# Refining a minibinder against a DUF3806 domain-containing protein

A tryptophan sits amid a helical stretch of valines, leucines and glutamates on the target, a DUF3806 domain-containing protein from Sanguibacter. A 69-residue minibinder is modelled against this surface. All structures here are computed, and every verdict on binding is a prediction drawn from them, not a measurement.

Target sequence: MKPLLRAHGRTTPSAPAPGPQDGAVSLRDASVVELVWMEELRQHLRAPGADLRSVGYLSSLFDAYCRAWHRAPASDRWDPDYLVSALGVCLGDVLVRQCSSSRWQVVADEPRTTVAVRNDLFRRTFFPVDAVARRWLTAELDWMPGFVTSTGALLQRGALRTLAAEQR

Starting binder: MTEEEIKKLSSAEKRKAFDELWEEFVKLTGNDDVDAENKRAFRKFLAKKLGLQPNGPALHKFLRDIVFP

The predicted pose of the binder on its target:
């Protein structure tokens, strides 16, 4: 099985962080290639009846595919990277839609880069593709609604002097 | 170019191919906006130029290798 995690194995997706790593991180706007890559992923999931704006829909899709993939014999398991990436982009879109002042950015974290949802005002950064990948690897189901609620609150409120940044 | 040849390109070579095709597309269409409609049009153009399916895993991997080198 190929690793599902990309570029961002050092920062937990739920944790408020001052940045992914001490001083080595750079941020930039998404360039044309990231934007086209994300649009291709959205199109992968677009279908009649698909509500990609619905956390419930995305959650049910993740749970169904993740459960089936883990139940399959290893020889029958396809590479989940495409689906995991697509769910991650759609999940990040939910956060961007719900949280004004939050937007997609690219985080360069040597040696890797990744796409992130960041609120610059409150300096909160989340990595939805990595969040999906981690839960896929551990077969964690029914996590998306809670993730959106807690991450959305942090993105909107900034978790300023937040006790989450001080948590052990 | 064939799918096999594309798989052998480095991420840097894939990025160069992407950038050249984006510039060609912009020249042909007169549109360098990155709205959803233009991105979808460019994705189809890119797939055609690379000889790949527009909604297939090979195009996804081509882009992913640029985004996550």
């Amino acid at each position: 099985m190929k690793p599902l995690l990309r570029a961002h194995g050092r920062t937990t997706p739920s944790a408020p962080a001052p940045g992914p790593q001490d001083g080595a991180v750079s941020l930039r706007d998404a360039s044309v290639v990231e934007l086209v890559w994300m649009e291709e992923l959205r199109q992968h999931l677009r279908a009649p009846g698909a509500d990609l704006r619905s956390v419930g829909y995305l959650s049910s899709l993740f749970d169904a595919y993740c459960r089936a993939w883990h139940r399959a014999p290893a020889s029958d398991r396809w590479d989940p990277d495409y689906l995991v990436s697509a769910l991650g982009v759609c999940l990040g879109d939910v956060l961007v839609r719900q949280c004004s002042s939050s937007r997609w950015q690219v985080v360069a974290d040597e040696p890797r880069t990744t796409v992130a949802v960041r609120n610059d005002l409150f300096r909160r950064t989340f990595f939805p593709v990595d969040a999906v990948a981690r839960r896929w690897l551990t077969a964690e189901l029914d996590w998306m609604p809670g993730f959106v609620t807690s991450t959305g609150a942090l993105l909107q409120r900034g978790a300023l002097r937040t006790l989450a940044a001080e948590q052990r | 170019m064939t799918e096999e040849e594309i798989k052998k390109l480095s991420s840097a070579e894939k990025r160069k191919a992407f950038d050249e095709l984006w510039e060609e597309f912009v020249k042909l269409t007169g549109n360098d906006d990155v709205d959803a409609e233009n991105k979808r049009a460019f994705r189809k153009f890119l797939a055609k130029k690379l000889g790949l399916q527009p909604n297939g895993p090979a195009l996804h991997k081509f882009l992913r290798d640029i985004v996550f080198p």

That tryptophan, the target's Trp37, initially meets the binder's Leu63, Val67 and Phe68. Nearby, the binder's Phe18 covers target Val32, Val33 and Val36, while its His60 and Arg64 reach target Asp81. Each mutant is built on and compared with the template, the best design so far. Changes always refer to binder residues.

## 1. Leu63Ile

Here's what Leu63Ile is predicted to do to this binder: it keeps affinity about the same. In the fourth helix, leucine rests against target Val36, Trp37 and Glu40, whereas isoleucine retains only Trp37. New polar contacts elsewhere, including a salt bridge from binder Arg15 to target Glu34, may compensate. The template stays.

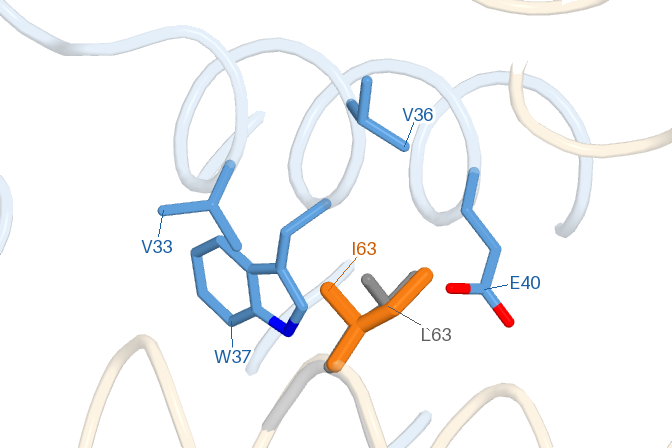
Leu63Ile near target Val33, Val36, Trp37 and Glu40, with the old side chain in gray, the new one in orange and target residues in blue. The close-ups each come from a single predicted structure, whose polar contacts are dashed; the text counts only contacts that most of the models share.

## 2. Phe42Trp

According to the prediction, Phe42Trp makes the binder much worse at holding the target. The third-helix phenylalanine lies against target Val36, but the mutant cannot be placed reliably. The larger ring may not fit, though there are no dependable contacts to confirm this.

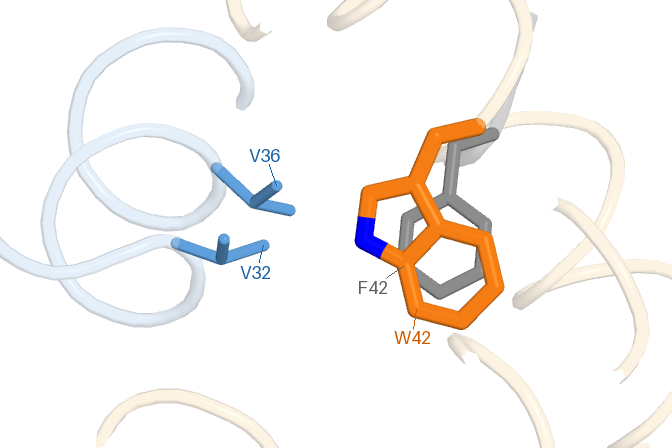
Phe42Trp with target Val32 and Val36.

## 3. Phe18Ile + Val34Thr + Pro69Glu

As a result of Phe18Ile + Val34Thr + Pro69Glu, predicted affinity decreases sharply. In the second helix, Ile18 keeps target Val33 but lets go of Val32 and Val36. Thr34, in a loop, still meets target Leu35, and the terminal Glu69 only grazes the target. Reduced coverage of the valines is a plausible cause, but the changes are not separated.

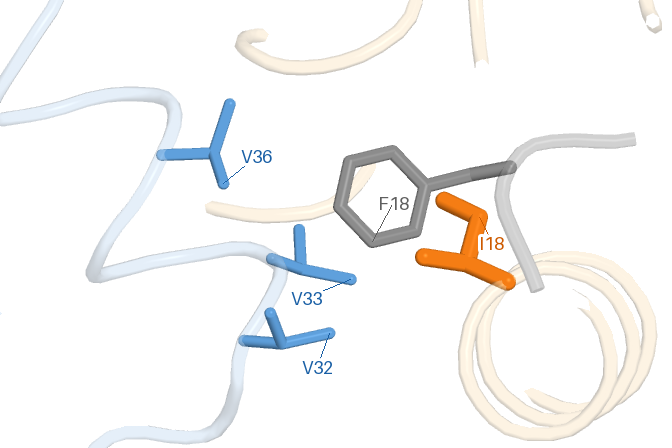
Phe18Ile with target Val32, Val33 and Val36.

## 4. His60Phe

Under His60Phe, the computed affinity of this binder moves upward. The fourth-helix histidine hydrogen-bonds to target Asp81 and leans on Tyr82. Phenylalanine gives up that bond but nestles among target Trp37, Leu41, Asp81, Tyr82 and Ser85, suggesting that a nonpolar ring fills this spot well. Binder Arg43 and Asn55 also gain polar links to target Glu40. This mutant becomes the template.

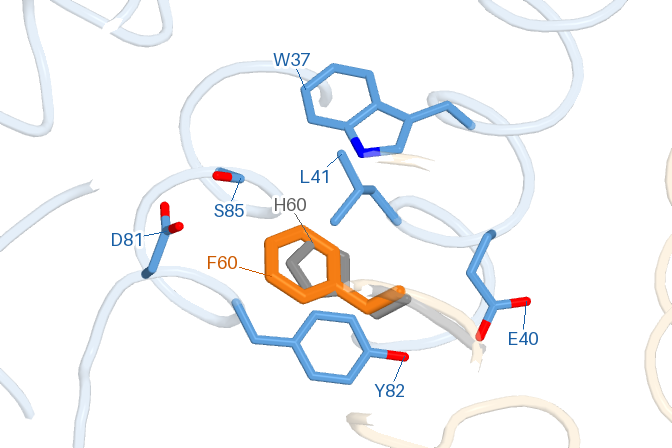
His60Phe among target Trp37, Glu40, Leu41, Asp81, Tyr82 and Ser85.

## 5. Arg43Lys + Leu63Ile

The binder bearing Arg43Lys + Leu63Ile is predicted to stick to the target far worse than the template. Lys43, in the third helix, preserves the salt bridge to target Glu40 but loses Gln43. Ile63 again leaves target Val36 and Glu40, and binder Asn55 loses its backbone hydrogen bond to Glu40. Since the earlier template tolerated Leu63Ile, these losses may matter in combination.

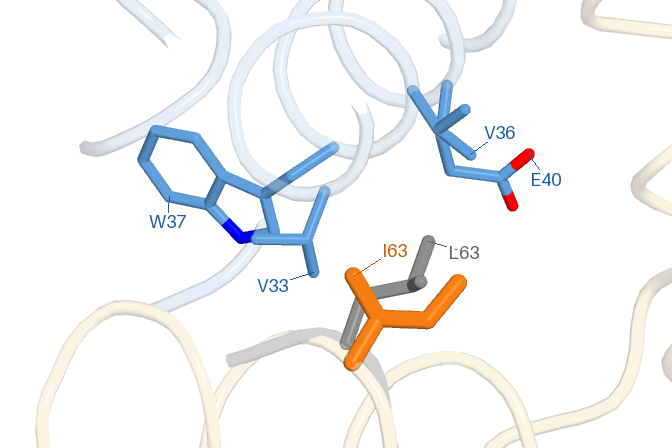
Leu63Ile with target Val33, Val36, Trp37 and Glu40.

## 6. Phe68Tyr

Here's what Phe68Tyr does in the model: it leaves affinity essentially unchanged. Near the binder's end, the ring keeps target Trp37 and Thr114 while exchanging Thr113 for Leu4. The added hydroxyl brings no evident benefit, and Phe68 stays.

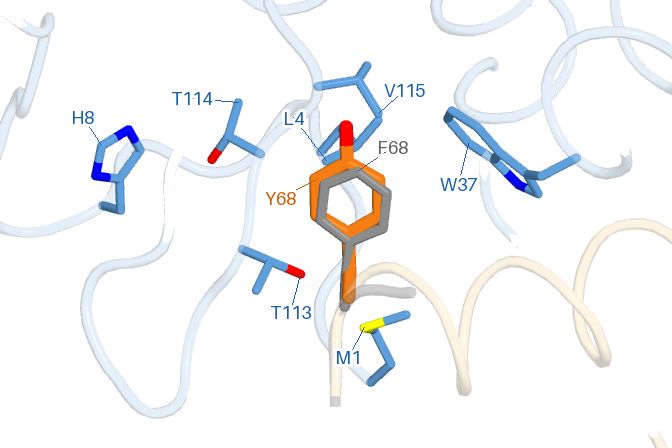
Phe68Tyr with target Met1, Leu4, His8, Trp37, Thr113, Thr114 and Val115.

## 7. Lys39Leu + Pro57Tyr + Arg64Lys

According to the prediction, Lys39Leu + Pro57Tyr + Arg64Lys makes the binder better at holding the target. In the third helix, Leu39 keeps target Leu35 and Glu39 while removing a positive charge near target Arg42. In the fourth, Tyr57 hydrogen-bonds to target Asp79 and lies against Tyr82, which proline only brushed. Lys64 maintains the salt bridge to target Asp81 without arginine's close approach to target Arg6.

Less repulsion and new aromatic contact could both help, though neither is isolated. All three changes enter the template.

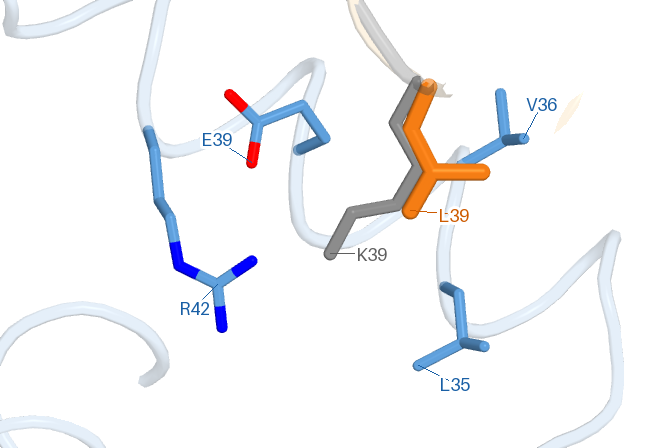
Lys39Leu with target Leu35, Val36, Glu39 and Arg42.

## 8. Asn55Asp

As a result of Asn55Asp, predicted affinity roughly holds. This loop residue keeps its backbone hydrogen bond to target Tyr82 but loses the one to Glu40, along with its contact with Gln43. Those interactions appear dispensable here. The template is unchanged.

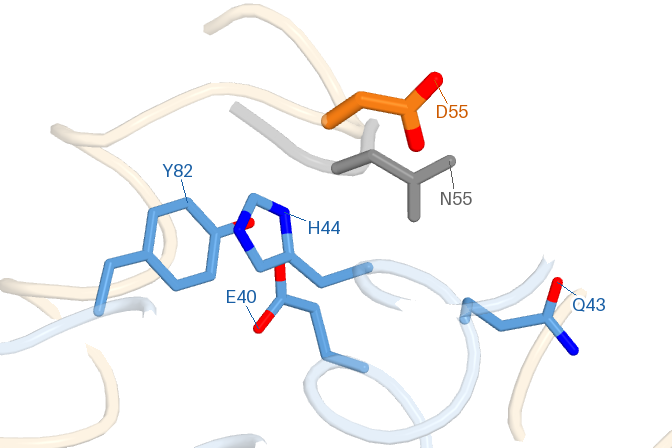
Asn55Asp with target Glu40, Gln43, His44 and Tyr82.

## 9. Leu39Ile

Under Leu39Ile, modelled affinity hardly moves. Isoleucine keeps target Leu35 and Glu39 and adds Val36, so either aliphatic shape seems to suit this position. The extra contact yields no clear gain, and Leu39 remains.

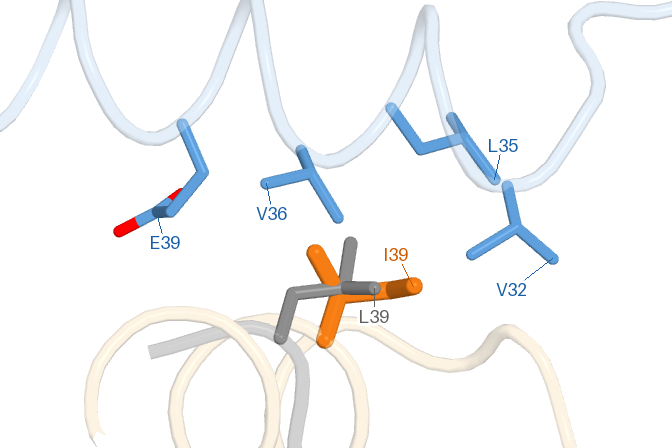
Leu39Ile with target Val32, Leu35, Val36 and Glu39.

## 10. Arg43Leu + Asn55Pro

The binder bearing Arg43Leu + Asn55Pro is expected to stick to the target better than the template. Leu43 gives up arginine's salt bridge to target Glu40 and its contact with Gln43, settling against Val36, Glu39 and Glu40. Glutamate's carbon stem can support such nonpolar packing. Pro55 loses asparagine's backbone hydrogen bonds and makes no lasting target contact, though it may stiffen the loop. Either change could be responsible, and both are carried forward.

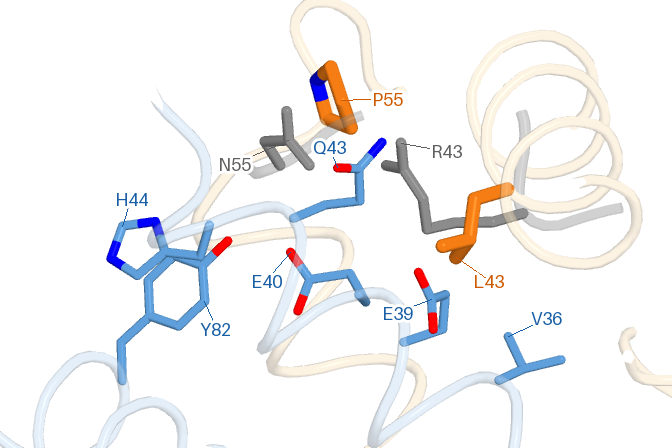
Arg43Leu + Asn55Pro with target Val36, Glu39, Glu40, Gln43, His44 and Tyr82.

## 11. Leu39Tyr + Ile66Arg

Here's what Leu39Tyr + Ile66Arg is predicted to do: it lowers affinity greatly. Tyr39 keeps leucine's partners and adds target Val36, while binder Val34 loses target Leu35. In the fourth helix, Arg66 still meets target Val33, but sets a charge beside that nonpolar side chain. Crowding or a poorly accommodated charge might be responsible, and the contacts cannot distinguish them.

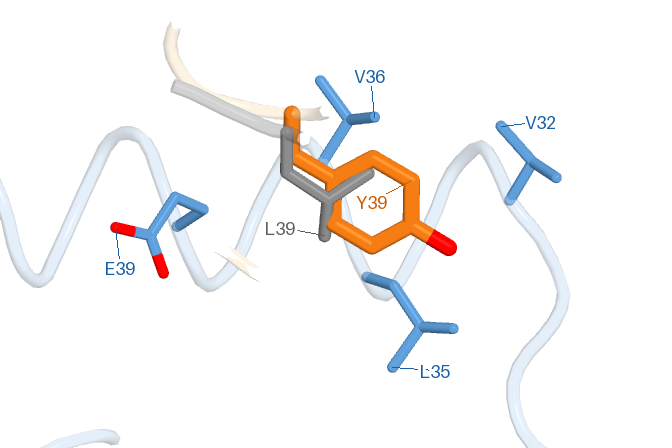
Leu39Tyr with target Val32, Leu35, Val36 and Glu39.

## 12. Leu63Tyr + Phe68Tyr

According to the prediction, Leu63Tyr + Phe68Tyr makes the binder far worse at holding the target. Tyr63 keeps target Val36 and Trp37 but loses Glu40, while Tyr68 retains phenylalanine's partners. Because an earlier template tolerated Phe68Tyr, a bulky polar ring at 63 is the likelier problem, although it is never tried alone.

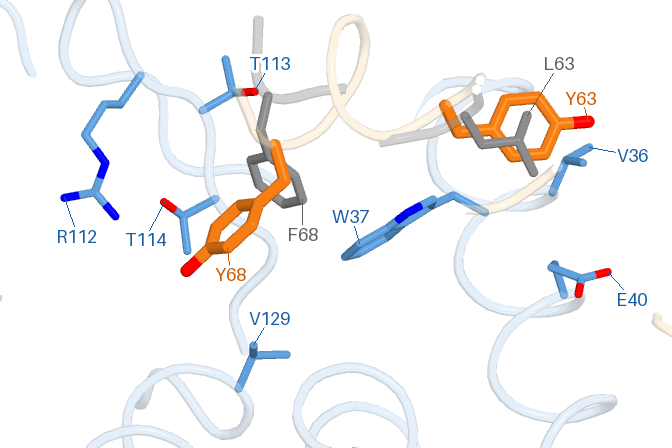
Leu63Tyr + Phe68Tyr with target Val36, Trp37, Glu40, Arg112, Thr113, Thr114 and Val129.

## 13. Leu43Ile

As a result of Leu43Ile, computed affinity holds about steady. Both side chains meet target Val36, Glu39 and Glu40, suggesting that the exact branching matters little here. The template keeps leucine.

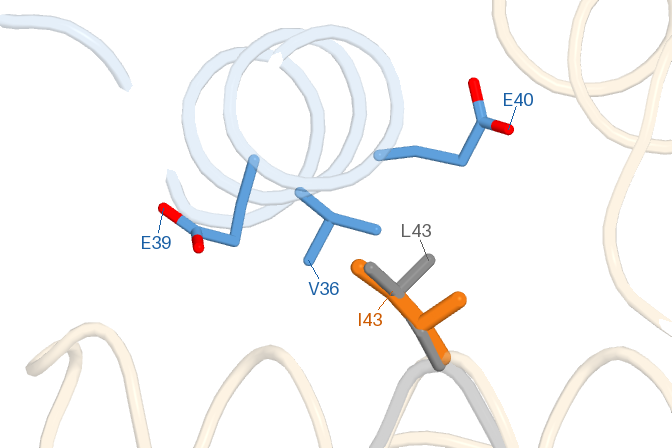
Leu43Ile with target Val36, Glu39 and Glu40.

## 14. Trp22Ile + Gly56Tyr + Lys64Val

Under Trp22Ile + Gly56Tyr + Lys64Val, predicted affinity moves steeply downward, and no trustworthy bound arrangement emerges. The changes remove a second-helix ring from target Val32, enlarge a loop glycine that skims target Glu40 and Tyr82, and delete the charge paired with target Asp81. Any of these could disturb binding or the binder's fold.

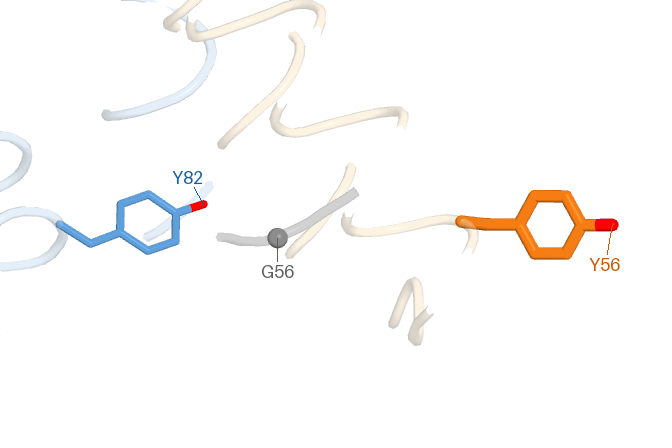
Gly56Tyr near target Tyr82, with the mutant overlaid on the template's pose.

## 15. Lys64Arg

The binder bearing Lys64Arg is predicted to stick to the target about as well as the template. Arginine packs less against target Asp81 but preserves the salt bridge, so either positive residue seems adequate. This reversal suggests that Arg64Lys contributed little to mutant 7. Lys64 stays.

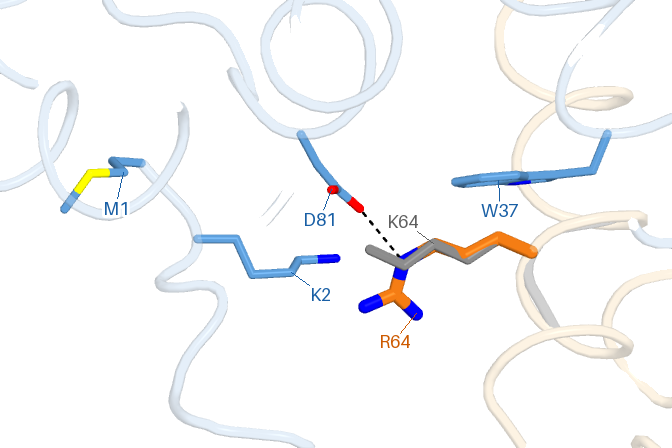
Lys64Arg with target Met1, Lys2, Trp37 and Asp81.

## 16. Trp22Tyr + Phe60His

Here's what Trp22Tyr + Phe60His does in the model: it keeps affinity about level. Tyr22 still covers target Val32. His60 regains the hydrogen bond to target Asp81 and keeps Tyr82, but loses Trp37, Leu41 and Ser85. Phenylalanine's earlier advantage may depend on its surroundings, or Tyr22 may offset its loss. Neither change is kept.

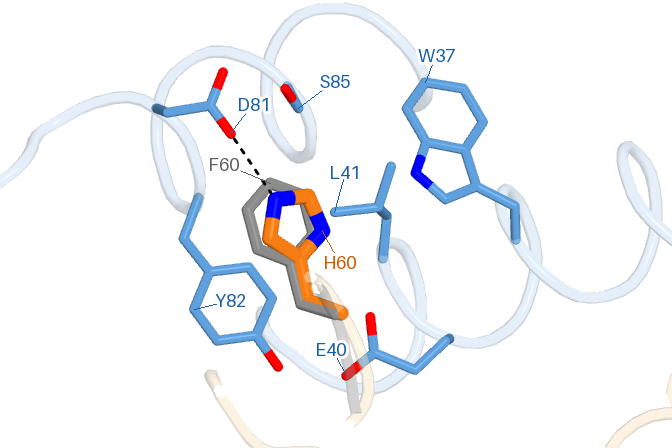
Phe60His among target Trp37, Glu40, Leu41, Asp81, Tyr82 and Ser85.

## 17. Lys61Thr

According to the prediction, Lys61Thr makes the binder no clearly better or worse at holding the target. This fourth-helix lysine only skirts target Met1 and Asp81, and threonine makes no persistent contact, which fits a peripheral position. The template stands.

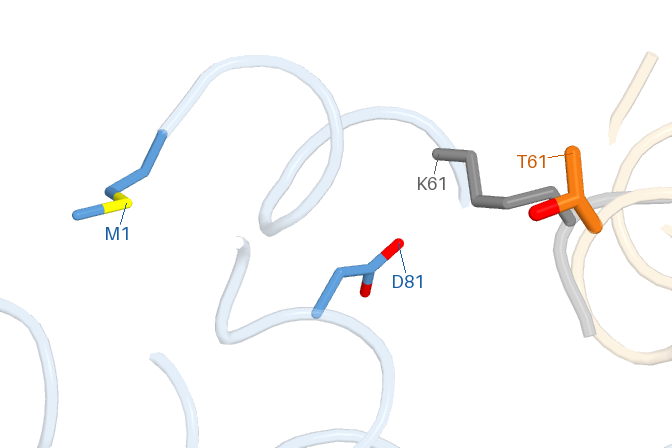
Lys61Thr with target Met1 and Asp81.

## What this target wants

The best design is mutant 10, carrying Lys39Leu + Arg43Leu + Asn55Pro + Pro57Tyr + His60Phe + Arg64Lys. It is predicted to bind far better than the starting binder, with a confidently modelled interface.

Final binder: MTEEEIKKLSSAEKRKAFDELWEEFVKLTGNDDVDAENLRAFLKFLAKKLGLQPPGYALFKFLKDIVFP

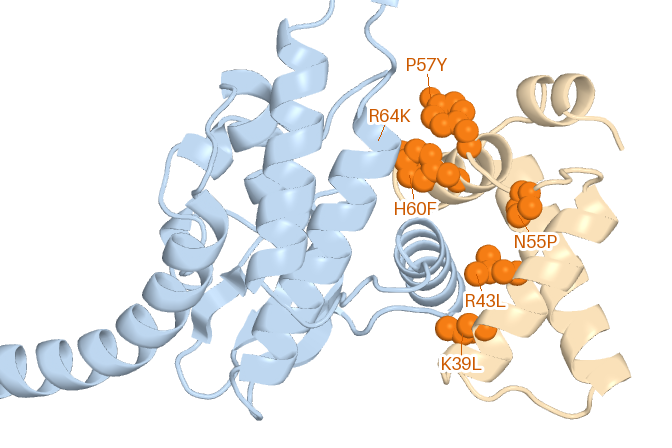
The final complex, with the target in pale blue, the binder in pale orange and side chains that differ from the start as orange spheres.

The predictions favor nonpolar coverage of the target's helical face. On the binder, that means Phe18, Phe42, Ile66 and an aromatic residue at 22 over the target's valines, leucine or isoleucine at 39 and 43, and Leu63, Val67 and an aromatic residue at 68 around target Trp37. Toward target Tyr82, they favor Tyr57, which also hydrogen-bonds to Asp79, and Phe60, though its advantage may depend on context. Lysine or arginine at binder position 64 pairs with target Asp81, while positions 55 and 61 need no steady side-chain contact.

The clearest change to avoid is tryptophan at 42. Shrinking Phe18, putting tyrosine at 39, 56 or 63, charging position 66, combining Lys43 with Ile63, and placing small aliphatic residues at 22 and 64 also accompany large predicted losses, but only in mutants with several changes, so each is a caution rather than a rule.